# Mutating a helical minibinder against RsmD

The starting design was a 64-residue minibinder that laid its second helix across the bacterial 16S rRNA methyltransferase RsmD, at a site formed by a helix end, nearby loops and several strands.

Target sequence: MRIIAGKLGGRQFDAPKGHRTHPMSEKARGGLFNALGDVVGLTVLDAFAGSGALAFEAISRGARHVTAIDIDKNAITSVGSSSRELGIEEQIKAIRAKSGSWSENNPDALFDLVLLDPPYDQIRPLQLEKLADHTKLSGIVVFSLPPKTDFALPTSNFQLLTSKSYGDALLAFYRKVS

Starting binder: MAYEFTPEERRLLAAYEADPDFPFTDEQRAHLWALFIRLNAIEEPSPEERKALRQLKEILAQPR

Computed backbone of the complex, before any changes:
């Protein structure tokens, strides 16, 4: 796998063992961060980290720190080893947990940017809403969901900014407004 | 259709044009970030939208 742009652009890292190759494509990942623009100095939550591709891209494009969560031991081990090889281990906190349990145990944690790329067999609306609440006021949350998903964040708390399809993924960008 | 800038968005962009070192608050920078995301999604931006995009890139590239 490859980091696309930023200070680590072109660097490679390994996928975790036993993972399928259905995660967000390189094109979709590039499109996501191109849509966000510069993320300089921002704190990021990557609540379904997988290989760490979104976390590494955020750091490469200037994010200050990423909290990367995954329930899979191989994923978190891979994120840890890749972050050390890339020289960014101090900027990434890798946590093996269910994201919902992490959210319950960390009710006051807030981030400038929240990235929600759940496995498509684990789309749980209430869990996603709780994770999105970890976004700072006026911060951004991005979903990667199946194209025909009818999930949307409550309009009382979040404002949809834009959405774009990349193959079998719909990227939706929201601002937290309350 | 062309993006309709709010009065607040116009005021913030004008402040930057008058003073490139304008001390935006964190909330104002976050609002400008959301504006960037909206404008950046436009396939064929107008001249006004392109100018705003250039200014927003400069503002948002500055460290906090």
């Amino acid at each position: 796998m490859r980091i696309i742009a930023g200070k680590l652009g072109g660097r490679q890292f390994d996928a975790p063992k036993g993972h399928r190759t259905h995660p967000m494509s390189e094109k979709a990942r590039g499109g996501l961060f191109n849509a966000l623009g510069d993320v300089v100095g921002l704190t990021v939550l990557d609540a379904f980290a997988g290989s760490g591709a979104l976390a590494f891209e955020a750091i490469s494009r200037g994010a200050r720190h990423v909290t990367a969560i995954d329930i899979d031991k191989n994923a978190i081990t891979s994120v840890g080893s890749s972050s050390r090889e890339l020289g960014i281990e101090e900027q990434i906190k890798a946590i093996r947990a269910k994201s919902g349990s992490w959210s319950e145990n960390n009710p006051d944690a807030l981030f400038d940017l929240v990235l929600l790329d759940p496995p498509y067999d684990q789309i749980r609306p209430l869990q996603l809403e709780k994770l999105a609440d970890h976004t700072k006021l006026s911060g951004i949350v991005v979903f990667s969901l199946p194209p025909k998903t009818d999930f949307a964040l409550p309009t009382s708390n979040f404002q949809l900014l834009t959405s774009k399809s990349y193959g079998d993924a719909l990227l939706a960008f929201y601002r937290k407004v309350s | 259709m062309a993006y309709e800038f709010t009065p607040e968005e116009r005021r913030l962009l004008a402040a930057y044009e008058a003073d490139p070192d304008f001390p935006f608050t964190d909330e104002q920078r976050a609002h400008l970030w959301a504006l960037f995301i909206r404008l950046n999604a436009i396939e064929e931006p107008s001249p006004e939208e392109r100018k705003a995009l250039r200014q927003l890139k400069e503002i948002l590239a500055q460290p906090r």

All structures and outcomes here were computed, and none was confirmed by experiment.

In the middle of the interface, binder Trp33 rested against target Leu42, Leu113 and Ile140 and hydrogen bonded to the backbone of target Leu36. One turn along, binder Ile37 met target Leu36, Ile140, Leu161 and Phe173. Each design below was made from the best one so far, which I call the baseline, and compared with it. Mutated residues are always the binder's.

## The edges of the site

The first design changed Ala41 to Asp on helix 2, and it was predicted to bind far more weakly than the baseline. Alanine had sat against target Thr162. Aspartate kept that contact, hydrogen bonded to it and formed a salt bridge with target Lys164. Those contacts don't explain the loss, though stripping water from a carboxylate may have cost more than they repaid.

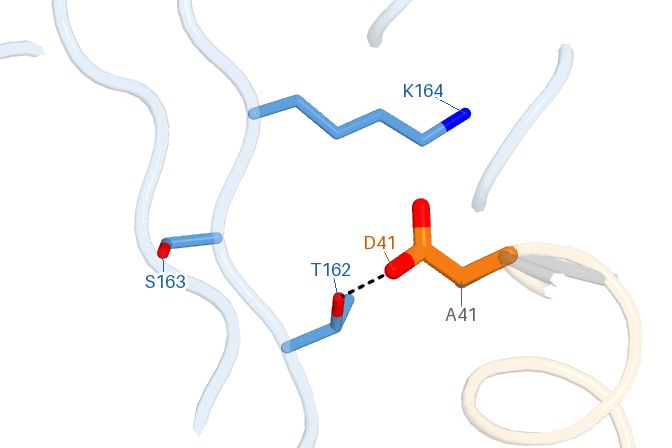
Ala41 to Asp beside target Thr162 and Lys164, with the old side chain gray, the new one orange and target residues blue. Throughout, dashed lines are the polar contacts of just the one model drawn; the text goes by what most predictions agree on, which may be fewer bonds.

Here's my read on Ala61 to Tyr, on helix 3: a large predicted loss in affinity. Alanine had only grazed target Asp38, whereas the ring lay against target Gly37 and Asp38. Perhaps that polar loop was a poor seat for a bulky aromatic.

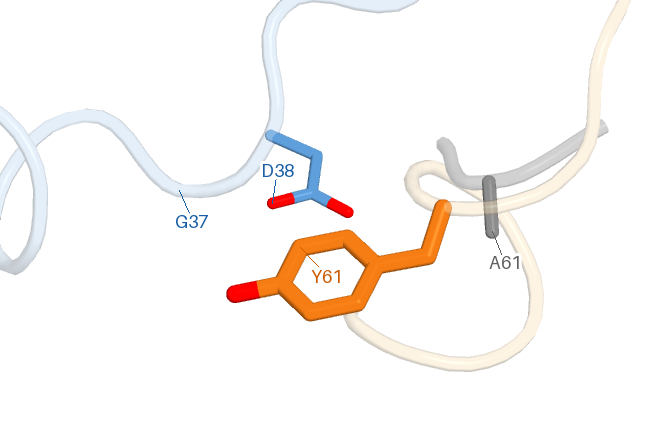
Ala61 to Tyr beside target Gly37 and Asp38.

Under Ala30 to Gly, on helix 2, the modelled affinity moved upward, and this design became the baseline. The alanine methyl had pressed on target Ser138, while glycine only brushed target Ser138 and Arg175. Glycine usually costs a helix stability, so I suspect the extra room helped the helix settle.

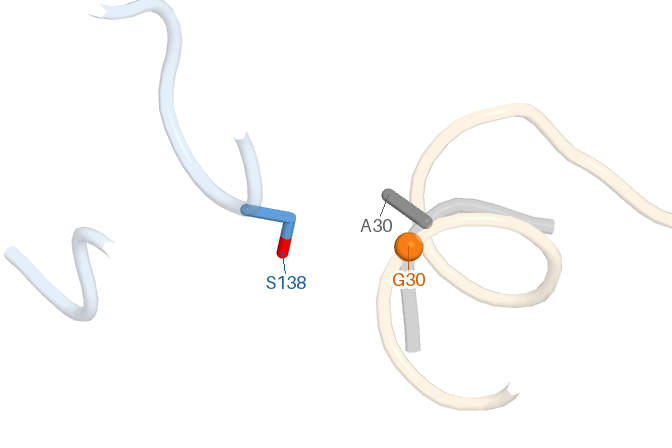
Ala30 to Gly beside target Ser138.

Binding was computed for Leu60 to His, which neither helped nor hurt, so leucine stayed. Both side chains on helix 3 skimmed target Asp38 and Val40, probably too lightly for their chemistry to matter.

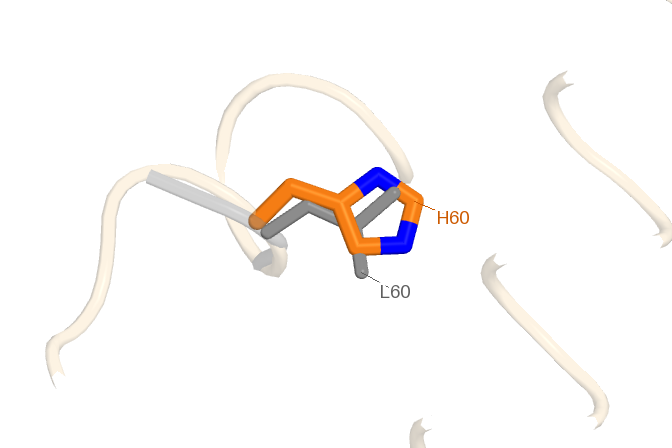
Leu60 to His, with no target residue near enough to be drawn.

## The hydrophobic face of helix 2

The Ala34 to Gly design was predicted to bind about as well as the baseline and was not kept. Alanine's packing against target Leu161 and Arg175 faded to light contact, while binder Glu27 picked up target Leu137. The two changes may have cancelled.

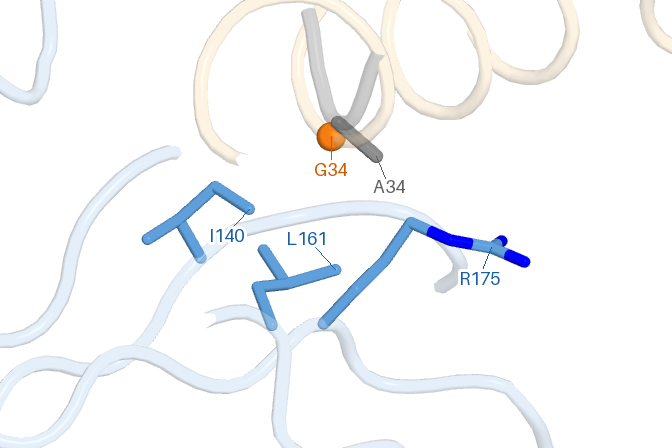
Ala34 to Gly near target Ile140, Leu161 and Arg175.

My read on Trp33 to Thr was a large loss in expected affinity. Threonine still reached target Ile140, but lost target Leu42 and Leu113 and the hydrogen bond to the target Leu36 backbone. An indole offers a broad nonpolar face and a donor well out from the helix, and threonine was probably too short to supply either.

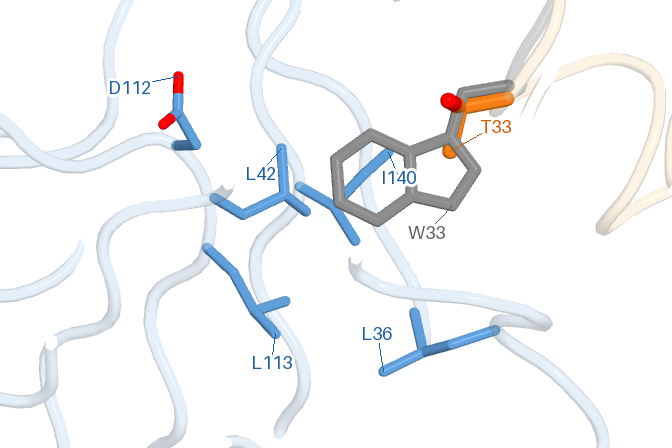
Trp33 to Thr among target Leu36, Leu42, Leu113 and Ile140.

With Ala34 to Lys, Phe36 to His and Ile37 to Gln together, predicted affinity fell steeply. The original residues had covered a largely nonpolar surface including target Leu36, Ile140, Leu161 and Phe173. The mutant could not be placed reliably, so its contacts are unknown. Making this face polar is a plausible cause, but no single mutation can be blamed.

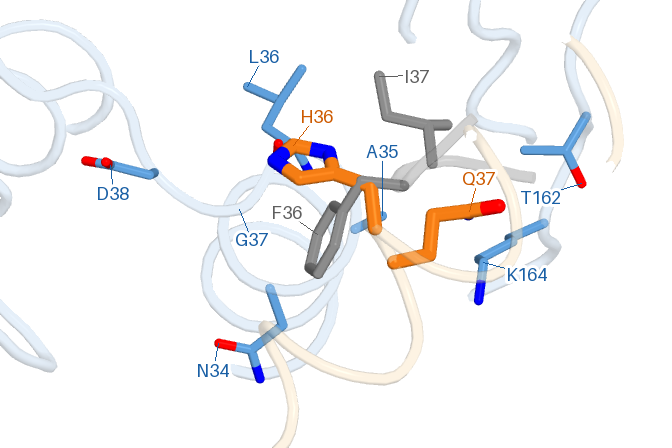
Ile37 to Gln and Phe36 to His near target Ala35, Leu36 and Gly37.

Binding was next modelled for Gly30 to Ala, Trp33 to Arg and Asn40 to Ala, which together hurt it badly. This restored the methyl at position 30, replaced the indole and removed the amide that had hydrogen bonded to the backbone of target Asn34. No dependable arrangement emerged to show which mattered most.

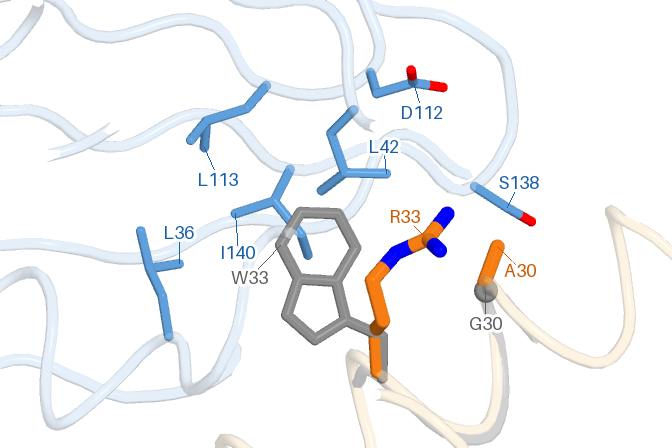
Trp33 to Arg and Gly30 to Ala, overlaid on the baseline pose, near target Leu36, Ser138 and Ile140.

## The flanks of helix 2 and the tail

Against the baseline, a design with His31 to Thr, Arg38 to Lys and Asn40 to Arg was predicted to bind tighter, and all three mutations were carried forward. Threonine kept histidine's hydrogen bond to target Arg175 without the ring's packing. Lysine leaned on target Leu161 as arginine had. At position 40, the backbone hydrogen bond to target Asn34 gave way to packing against target Ala35, which arginine's long aliphatic stem may suit. The credit belongs to the set.

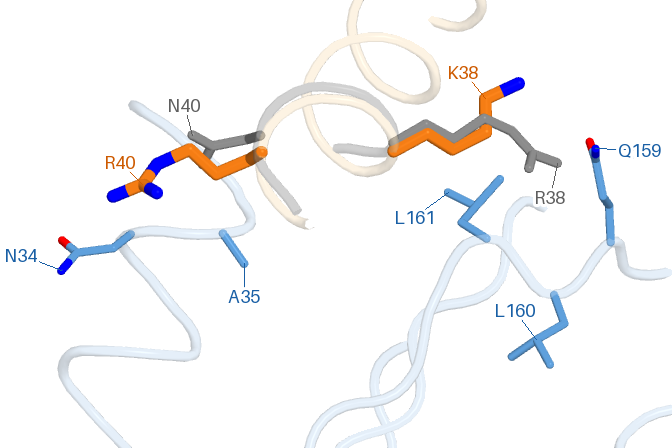
Arg38 to Lys and Asn40 to Arg near target Asn34, Ala35 and Leu161.

I read Ala41 to Lys, Gln62 to Trp and Arg64 to Tyr as a large predicted loss. Binder Ala41 had rested on target Thr162, and in the tail, binder Gln62 had grazed target Val40 while Arg64 lay on target Leu42. The mutant had no trustworthy placement. Position 41 may dislike larger charged residues, as aspartate suggested, but the new tail aromatics could also be responsible.

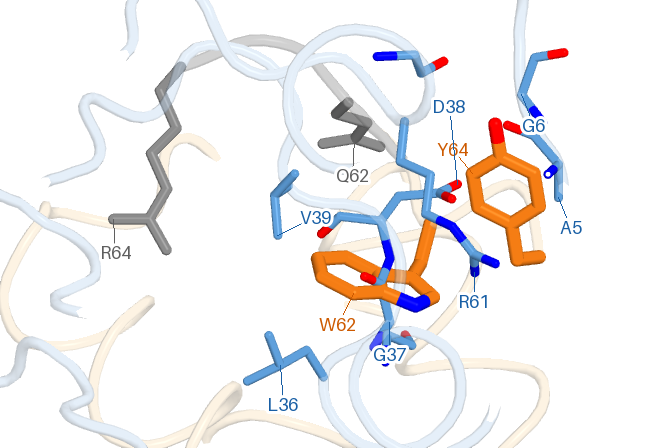
Gln62 to Trp and Arg64 to Tyr, overlaid on the baseline pose, near target Phe33, Leu36 and Asp38.

Under Gly30 to Arg, Phe36 to Ile and Lys38 to His, computed affinity dropped. Arginine gained a salt bridge to target Asp112 and a hydrogen bond to the target Leu137 backbone, but came close to the positive target Lys136. Isoleucine lost phenylalanine's hold on target Leu36 and Gly37, while histidine stayed on target Leu161. The binder also shifted, so that its Thr31 swapped target Arg175 for Ser138 and its Ile37 left target Phe173. The new polar contacts apparently did not cover those costs.

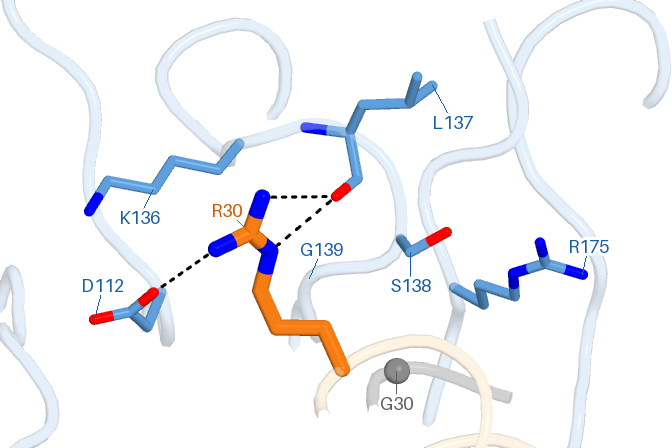
Gly30 to Arg near target Asp112, Lys136, Leu137 and Ser138.

Binding was then evaluated for Phe36 to Ile alone, which was predicted to hurt. Isoleucine again made no lasting contact where the ring had covered target Leu36 and Gly37. Binder Trp33 also lost target Leu113, although binder Arg40 gained a hydrogen bond to the target Ala35 backbone. Hydrophobicity alone seemed insufficient: a flat ring can lie over the exposed backbone at a glycine, which a shorter, branched side chain may not reach.

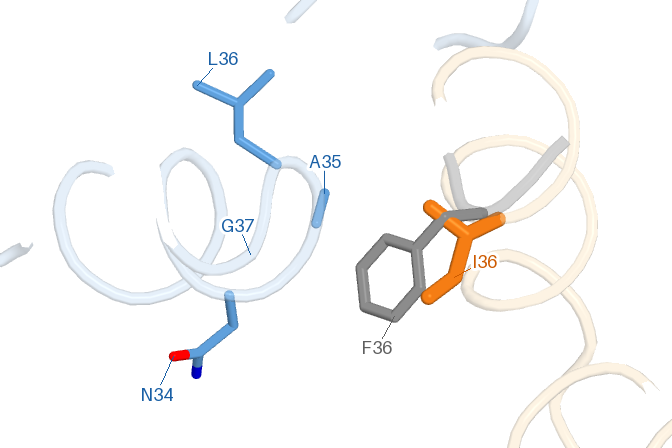
Phe36 to Ile beside target Leu36 and Gly37.

The Arg64 to Gln design and the baseline were expected to bind about the same, and arginine stayed. Glutamine gave up the contact with target Leu42, suggesting that this tail contact contributed little.

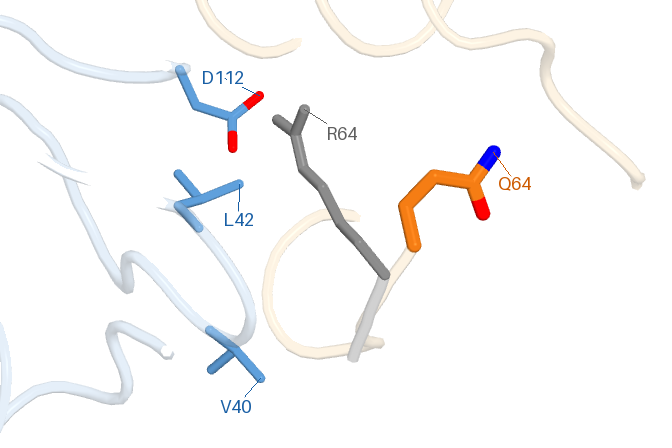
Arg64 to Gln near target Val40, Leu42 and Asp112.

## The centre and rim together

My read on Glu27 to Ala, Ala34 to Phe and Arg40 to Met was a large drop in modelled affinity. In the baseline, binder Glu27 had skimmed target Ser138 and Arg175, Ala34 had fitted against target Leu161, and Arg40 had lain on target Ala35. The mutant's position was too uncertain to give contacts. A ring might overcrowd alanine's space, but that mutation was never tried alone.

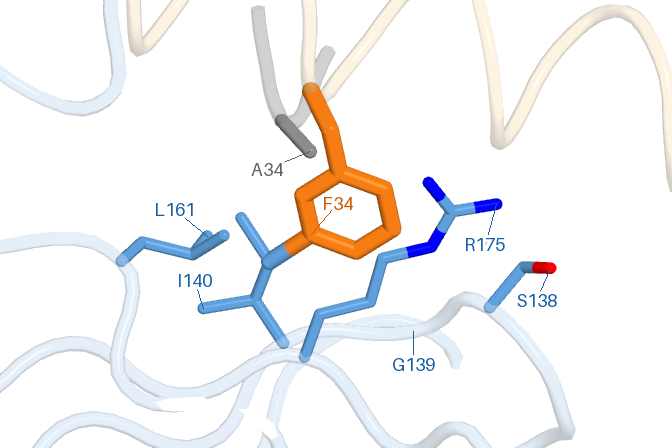
Ala34 to Phe near target Ile140, Leu161 and Arg175.

Under Thr31 to Ala, Trp33 to Arg and Gln62 to Arg, predicted affinity hardly moved, and the baseline stood. Alanine lost the hydrogen bond to target Arg175, and position 62 still only brushed target Val40. Binder Arg33 lost much of the indole's packing but kept target Ile140 and hydrogen bonded to the backbones of target Leu36 and Asp38. Unlike threonine, it apparently had the reach to stand in for tryptophan here. New packing by binder Glu27, Ala34 and Ala61 may also have compensated.

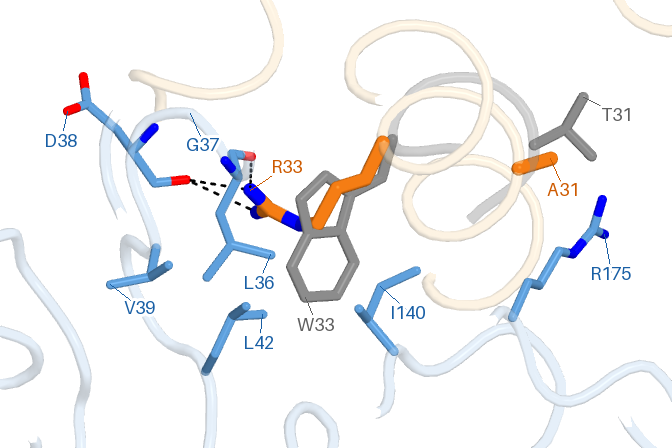
Trp33 to Arg and Thr31 to Ala near target Leu36, Asp38, Ile140 and Arg175.

Binding was computed for Gly30 to Ala, Trp33 to Arg and Phe36 to Tyr, which hurt it severely. Both aromatics that had contacted target Leu36 were changed, the methyl returned near target Ser138, and no reliable placement was found. Both designs pairing Ala30 with Arg33 fared badly, so arginine may depend on its neighbours, though each carried a third mutation.

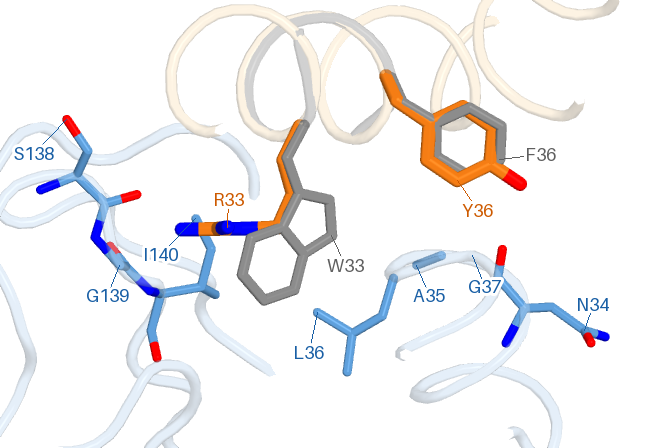
Trp33 to Arg and Phe36 to Tyr, overlaid on the baseline pose, near target Leu36, Gly37 and Ile140.

The design with Glu27 to Gln, Arg40 to Tyr and Ala61 to Val was predicted to bind far more weakly than the baseline. Binder Glu27 and Ala61 had made only glancing contacts, while Arg40 had rested on target Ala35. The mutant's placement was uncertain, so contacts cannot explain the loss. A rigid ring at 40 or extra bulk at 61 could have contributed.

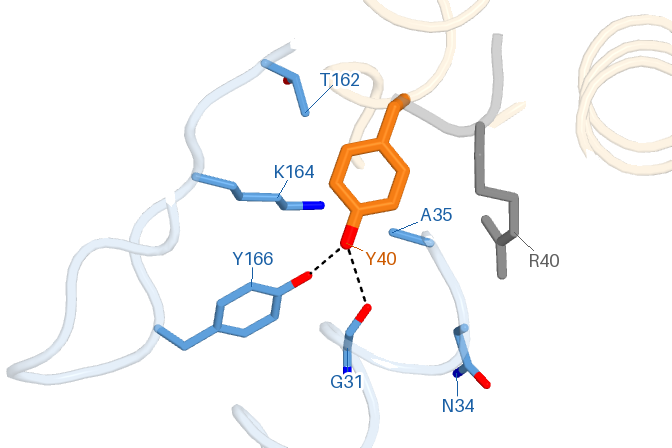
Arg40 to Tyr near target Asn34, Ala35 and Lys164.

I read Thr31 to Glu, Phe36 to Asn and Gln62 to Met as a loss in predicted affinity. Despite its opposite charge, glutamate only grazed target Arg175, where threonine had hydrogen bonded. Asparagine scarcely reached target Leu36 and Gly37, and methionine lost the faint contact with target Val40. Binder Ala34 gained packing on target Arg175, apparently too little to compensate. The result fits a need for the ring at 36 without isolating it.

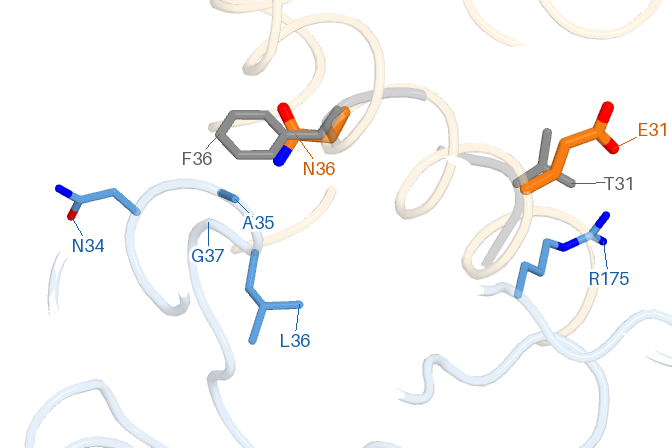
Phe36 to Asn and Thr31 to Glu near target Leu36, Gly37 and Arg175.

## The whole interface

The best design combined Ala30 to Gly, His31 to Thr, Arg38 to Lys and Asn40 to Arg. It was predicted to bind far better than the start, with a confidently modelled interface.

Final binder: MAYEFTPEERRLLAAYEADPDFPFTDEQRGTLWALFIKLRAIEEPSPEERKALRQLKEILAQPR

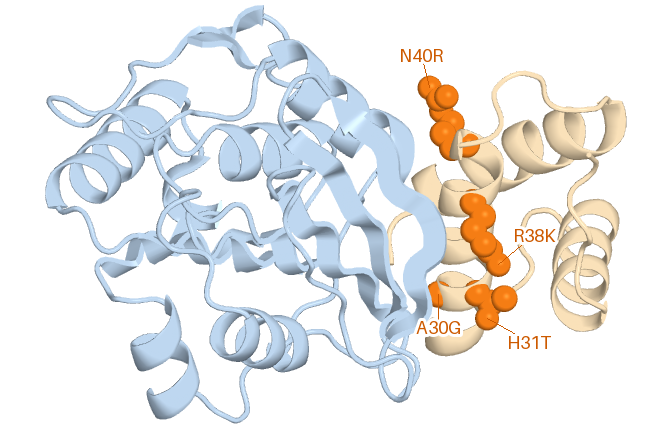
The final complex, with the target pale blue, the binder pale orange and side chains that differ from the start as orange spheres.

The predictions favored a helix presenting Trp33, Phe36 and Ile37 to the nonpolar surface around target Leu36, Ile140 and Leu161. On the binder, position 33 seemed to need reach and a hydrogen bond donor, with arginine matching tryptophan in only one combination. Position 36 did best with phenylalanine, and a hydrophobe looked suitable at 37, though it was never varied alone. Around that centre, the models preferred small residues (Gly30, Ala41, Ala61, and alanine or glycine at 34) and Thr31, Lys38 and Arg40 as a set. Positions 60 and 64 tolerated the single mutations tried. The predictions argued against shortening the aromatics, making the central face broadly polar, or putting bulk or charge at the small positions, even where that added a salt bridge.